# Substitutions in a nanobody designed against a DUF4911 protein

The target was the DUF4911 domain-containing protein from *Desulfatibacillum*.

Target sequence: MECNLHKYRVDPREIHFIRFIMEACDHVAVVSTIDVKSGLISLSVPPDREEEAEEIMNSLGRSMFLDKLEDREQTP

Starting nanobody, numbered sequentially along the chain: QVQLVESGGGLVQAEGSLRLSCLVSGDSVGDYNMGWYRQAPGKQREFVARITGEGGTDYADSVRGRFTISKDNSKKTLYLQMGSLQPEDTAVYYCRLGAFRSYWGQGTQVTVSS

This is the structural model for those sequences.
């Protein structure tokens, strides 16, 4: 399965909630924490679940900051 | 499809003020994360200010207290009120919209002369 990776910088306090939501939505995305202190995370999303993940992330953006990272910082 | 059009840039003297606007057009309107970024010549693009769908705001330390982000959902417009401008604020300012996907405007030049 080829999943797409989406990187974000978020408030570190929100990471557990984002993970909980993704798991509760039939594991639409696997949330990995890259750096807890800076709030750097990645979402691994199957290609056929991209629309659902988009709806969830856009809804979360109503109440929390979700800073989608551009490609410069993607390569570990 | 979403398009962002910035306006309001220009030349202003130090200690001056300027108000940037970003008009959002397209199918998707509403409660997205939005923000302003800037890029000075030879430097990386940097965060300036952001606002959540419900109106929570955050600012880079370099602009906190001088810049104010706001939005008017009825006009589909994001604003950046810039005060106490300094030459180091000179940059192309970009509007950004999105949480899962990012949409960017074309940029508007702000030049602050000493």
């Amino acid at each position: 399965m080829e999943c797409n990776l989406h990187k974000y910088r978020v408030d570190p306090r929100e990471i557990h909630f984002i993970r909980f939501i993704m798991e509760a939505c039939d594991h639409v995305a696997v949330v990995s924490t890259i750096d807890v202190k800076s709030g750097l995370i990645s979402l691994s999303v199957p290609p056929d679940r991209e629309e659902e993940a988009e709806e969830i992330m856009n809804s979360l953006g109503r109440s929390m900051f979700l800073d989608k990272l551009e490609d410069r910082e993607q390569t570990p | 499809q979403v398009q962002l059009v910035e306006s309001g840039g220009g030349l202003v003297q130090a200690e001056g003020s300027l108000r940037l606007s970003c008009l959002v057009s397209g199918d998707s309107v509403g409660d997205y994360n939005m923000g302003w970024y800037r890029q000075a010549p030879g430097k990386q693009r940097e965060f300036v200010a952001r606002i959540t769908g419900e109106g929570g705001t955050d600012y880079a330390d370099s602009v906190r207290g001088r810049f104010t982000i706001s939005k008017d959902n009825s006009k589909k417009t994001l604003y950046l009120q810039m005060g106490s401008l300094q030459p180091e604020d000179t940059a192309v300012y970009y509007c950004r919209l999105g949480a899962f996907r990012s949409y960017w405007g074309q940029g508007t030049q702000v030049t602050v002369s000493s």

All structures here were modeled, and every effect on binding is a prediction rather than a measurement.

## CDR3 and the neighboring loops

The nanobody substitution G98Q improved predicted binding. In CDR3, G98 had only grazed target L66, whereas Q98 hydrogen-bonded to that residue's backbone and lay against target D67. Binder R96 also gained a salt bridge to target D67 and a hydrogen bond to the backbone of target K68. Glutamine probably supplied polar reach that glycine lacked. This mutant became the template, the design on which further substitutions were made.

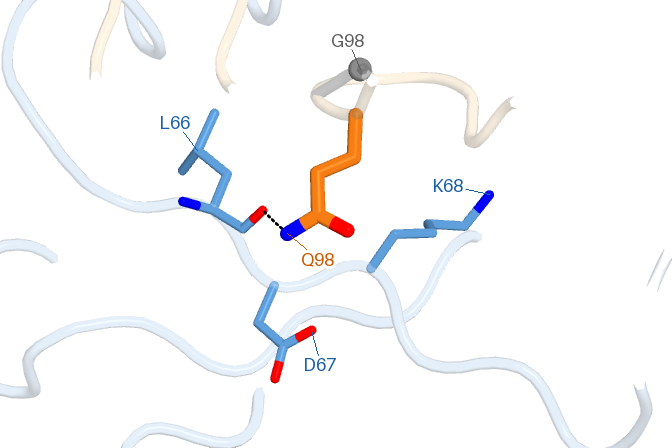
G98Q is shown near target L66, D67 and K68, with the old side chain gray, the new one orange and target residues blue. Only one of the repeated predictions is pictured each time, with dashes for its possible hydrogen bonds; only those that persist from model to model count as bonds in the text.

With D31E+Y32Q+R96K+A99Y, predicted binding was greatly reduced. In the template, binder D31 and R96 had formed salt bridges, the first with target R62 and the second with target D67 and E70, while binder Y32 and A99 touched target N58. The mutant could not be placed reliably on the target. Conserving the charges was not enough, although no single substitution could be blamed.

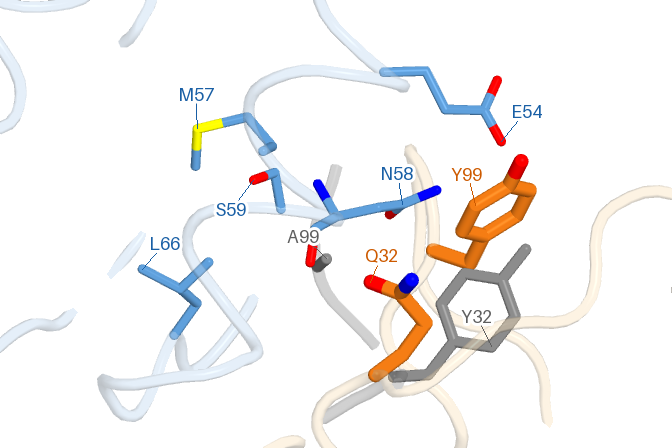
A99Y and Y32Q are overlaid on the template's pose near target M57, N58 and L66.

D31K+I51L+E54W+F100D also sharply reduced predicted binding, leaving no dependable model of the complex. D31K put a positive charge where the binder had paired with target R62. F100D replaced a ring nestled among target H6, E50, A53, E54 and M57 with a carboxylate. Charge repulsion was plausible at both sites, but could not be separated from the effects of the CDR2 substitutions.

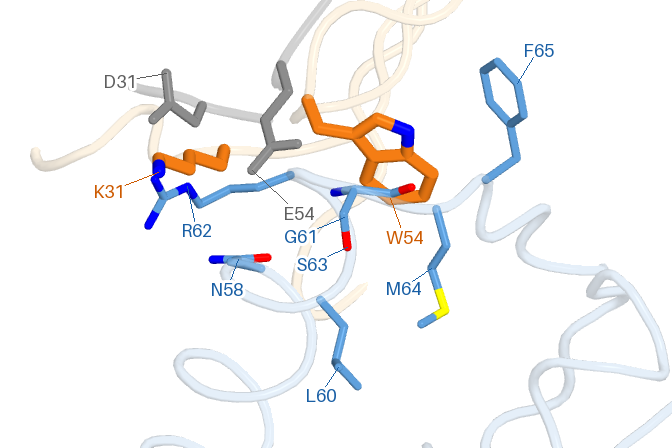
Binder E54W and D31K are overlaid on the template's pose beside target N58, R62 and S63.

The single substitution R101G greatly reduced predicted binding. This CDR3 arginine had formed salt bridges with E50 and E54 on a target helix, and without it no convincing bound arrangement emerged. The acidic patch probably needed a positive partner, though glycine may also have loosened the loop.

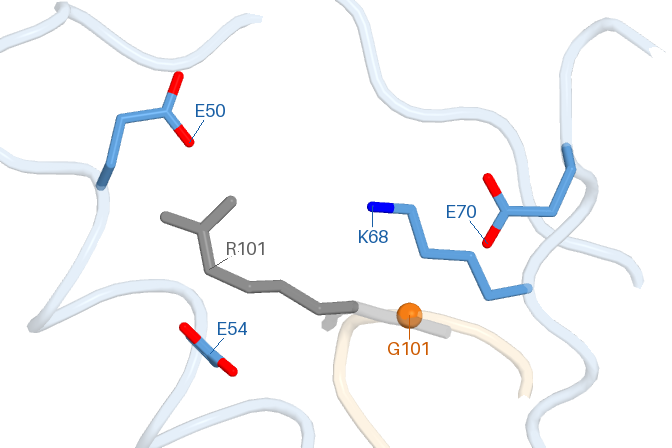
R101G is shown with target E50, E54, K68 and E70.

A99V improved predicted binding. Alanine had touched target N58 and hydrogen-bonded through its backbone to target Y8. Valine kept that bond and rested against target Y8, M57 and L66. Filling this hydrophobic patch apparently outweighed the loss of a backbone hydrogen bond from binder F100 to target Y8. The template now carried G98Q+A99V.

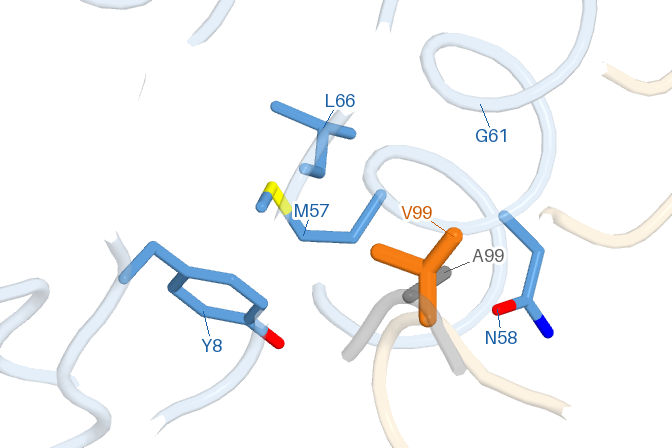
A99V is shown among target Y8, M57, N58 and L66.

## CDR2, CDR3 and the target loop around F65

For T52E+G53D+G56L+Q98W, predicted binding was reduced by a wide margin. Binder T52 had lain against target M64 and F65, G53 had bonded backbone to backbone with target G61 and R62, and Q98 had engaged target L66 and D67. Larger side chains may have crowded this close approach, but the mutant's placement was too uncertain to tell.

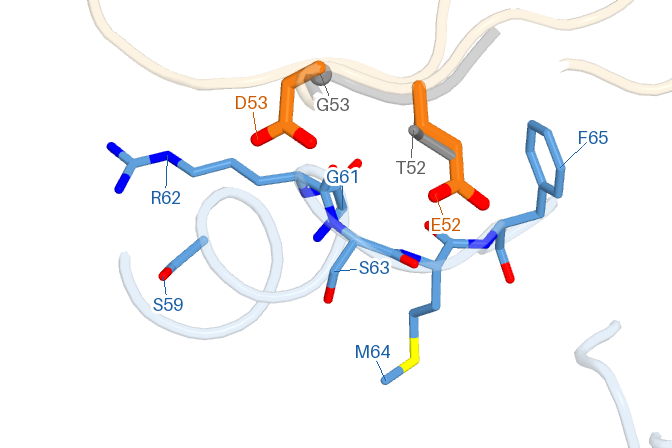
T52E and G53D are superimposed on the template's pose along target G61 through F65.

The CDR2 substitution I51V reduced predicted binding. Isoleucine and valine both made only glancing contact with target F65, and neighboring binder T52 even gained a contact with target S63. The contacts did not explain the result.

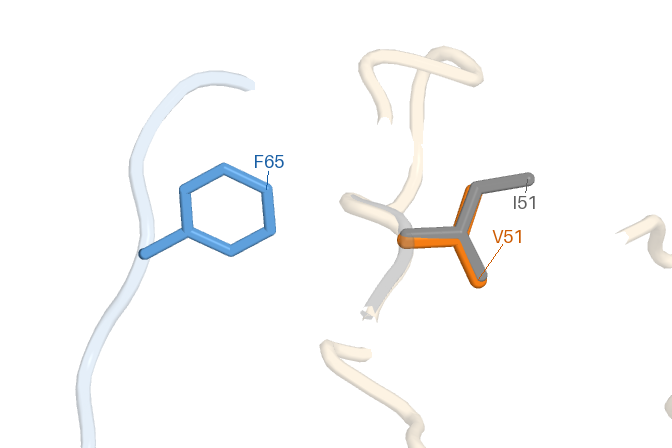
I51V is shown beside target F65.

With G56S, predicted binding was likewise reduced. Serine, like glycine, scarcely reached target F65. Elsewhere, binder T52 lost its hydrogen bond to the backbone of target R62, and binder V99 exchanged its packing on target Y8 and L66 for target N58. Replacing this CDR2 glycine may have shifted how the whole nanobody sat.

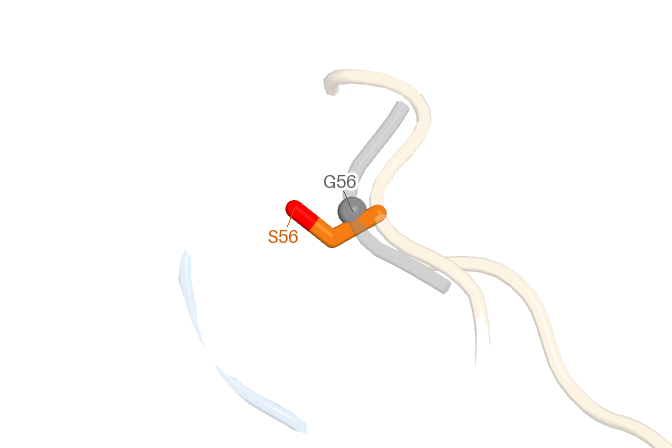
G56S is shown with no target residue near enough to draw.

The mutant D58A+R96F+F100L+R101L had greatly reduced predicted binding and no well-defined position on the target. It removed the arginines that had paired with target D67 and E54, shortened a side chain touching target F65, and took away the ring against the target helix. Lost salt bridges were a likely contributor, consistent with R101G.

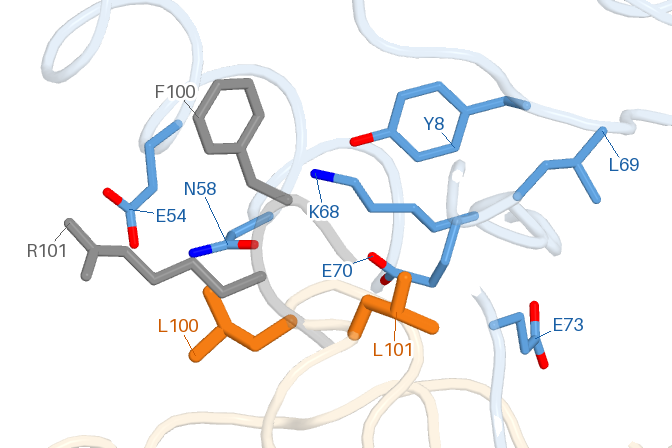
F100L and R101L are laid onto the template's pose near target Y8, E54, N58 and K68.

G53Q+G56I+T57F+R96W strongly reduced predicted binding, and again no reliable complex was obtained. Binder G56 and T57 had only brushed target F65, but G53 had met the target backbone and R96 had held target D67 and K68. Added bulk in CDR2, loss of the arginine's charge, or both could have been responsible.

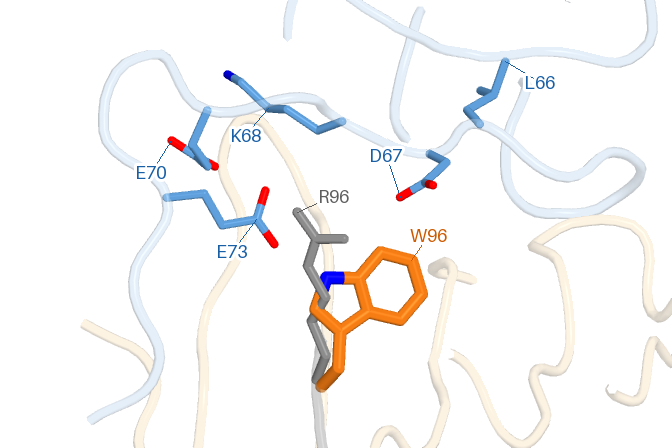
R96W is laid onto the template's pose near target D67, K68 and E70.

## CDR1, CDR2 and the surface around target R62

When V29I+M34L+I51V+E54L was introduced, predicted binding was improved. CDR1 positions 29 and 34 made no persistent target contact before or after. Binder L54 kept the glutamate's backbone hydrogen bond and packing with target R62 but gave up target S63, which binder T52 now touched. Binder Q98 gained a hydrogen bond to target D67 and lost its bond to the backbone of target L66.

Because I51V alone had been unfavorable, the gain presumably came from the other substitutions or from the combination, perhaps through packing within the nanobody. All four were carried into the template.

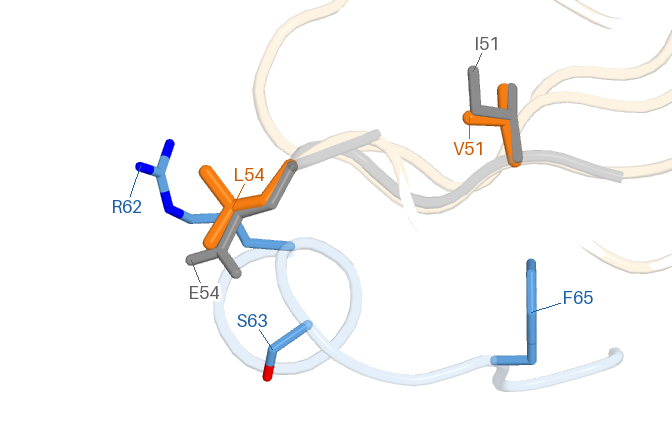
Binder E54L and I51V are shown with target R62, S63 and F65.

G30S left predicted binding essentially unchanged. This CDR1 glycine had just skimmed target R62, and serine made no lasting contact, suggesting a peripheral position. The template kept G30.

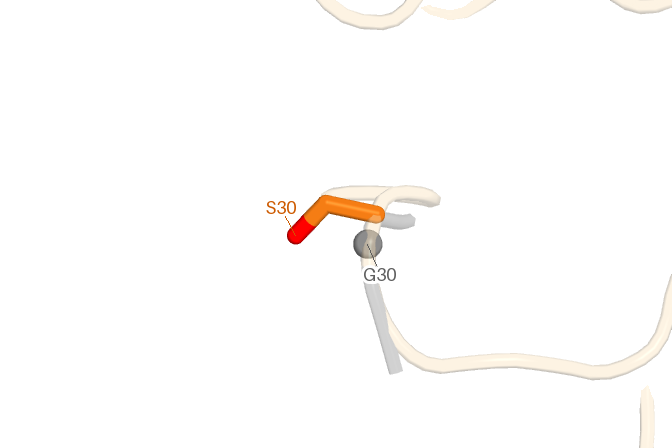
G30S is shown without target residues, none being close enough to draw.

For R50E+T52Y+R96K+V99L, predicted binding was heavily reduced. Binder R50 and T52 had both leaned on target F65, R96 had paired with target D67 and E70, and V99 had occupied the hydrophobic patch. A new acid near target D67, or oversized residues at binder positions 52 and 99, might have disturbed the fit, but there was no trustworthy bound model to distinguish these causes.

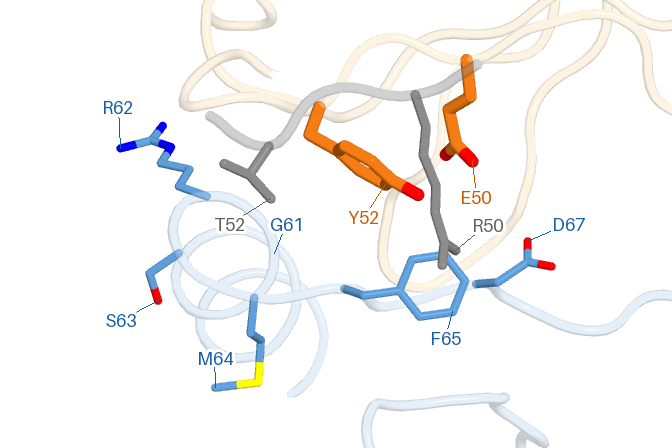
T52Y and R50E are shown with target R62, S63, M64, F65 and D67.

N33Q+V51I+G56S+Q98D greatly reduced predicted binding. Binder N33 had hydrogen-bonded to the backbone of target G61, M64 and L66; the longer glutamine retained only the L66 bond. Binder D98 lost the glutamine's hold on target D67 and K68, and binder R96 lost its salt bridge to D67. New packing between binder S56 and target F65 did not compensate. A misplaced amide and repulsion between neighboring aspartates were both plausible causes.

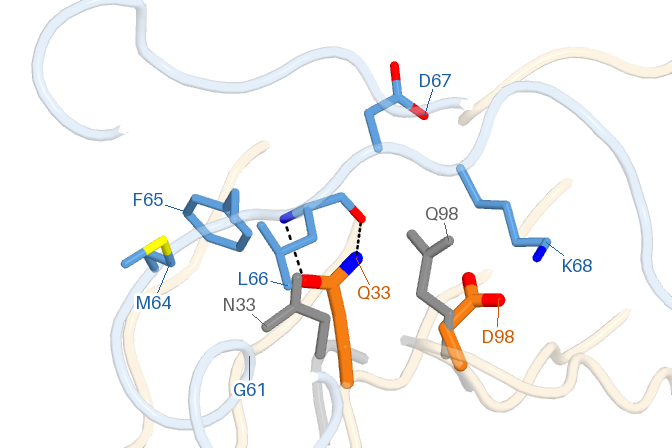
N33Q and Q98D are shown near target G61, M64, L66, D67 and K68.

The mutant Y32R+T52D+G53L+F100L showed severely reduced predicted binding. In the template, binder Y32 had rested on target N58, binder T52 and G53 had both hydrogen-bonded to the backbone of target R62, and binder F100 had covered the target helix around A53 and M57. Leucine may have been too bulky for the close backbone approach at position 53 and too small to replace the ring at position 100. With no clear placement on the target, these effects could not be separated from those of the two new charges.

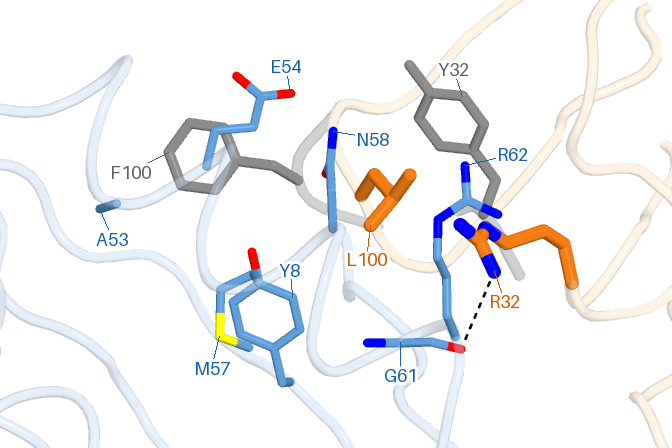
F100L and Y32R are shown with target Y8, A53, E54, M57 and N58.

With the single CDR2 substitution L54Y, predicted binding was sharply reduced. Tyrosine preserved leucine's contacts with target R62 and added packing on target S63. However, binder N33 lost its packing against target F65, binder T52 against target S63, and binder V99 against target Y8. The ring may have gained its local contact by unsettling the wider interface.

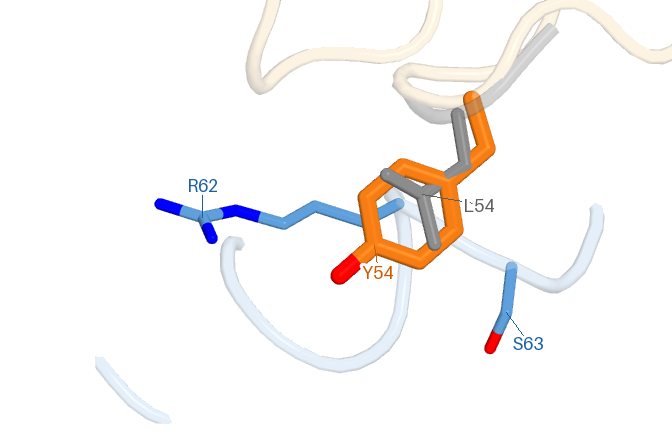
L54Y is shown beside target R62 and S63.

## The whole interface

The best design was V29I+M34L+I51V+E54L+G98Q+A99V. Its predicted binding was greatly improved over that of the starting nanobody, and its interface was modeled with moderate confidence.

Final sequence: QVQLVESGGGLVQAEGSLRLSCLVSGDSIGDYNLGWYRQAPGKQREFVARVTGLGGTDYADSVRGRFTISKDNSKKTLYLQMGSLQPEDTAVYYCRLQVFRSYWGQGTQVTVSS

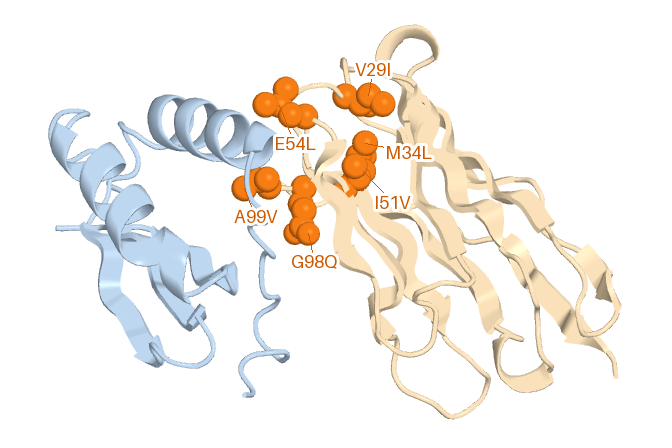
The final complex is shown with the target pale blue, the binder pale orange and side chains that differ from the start as orange spheres.

In CDR3, the predictions favored a hydrophobic center with polar flanks. Binder V99 fitted against target Y8, M57 and L66, while aromatic F100 covered the adjacent helix. Binder R96 and R101 supplied positive charge for target D67, E70 and E54, and Q98 offered a neutral side chain for hydrogen bonding. Single substitutions supported the choices at positions 98, 99 and 101; the case for R96 and F100 rested on contacts and combined mutants.

In CDR1 and CDR2, the predictions favored compact residues along target G61 through L66: an acid at binder position 31 facing target R62, a short amide at 33, threonine at 52, and glycines at 53 and 56, with binder R50 and D58 against target F65. They argued against tyrosine at binder position 54 and against removing R101. Less directly, they discouraged crowding CDR2 with large side chains or placing acids in CDR3 opposite the target's own.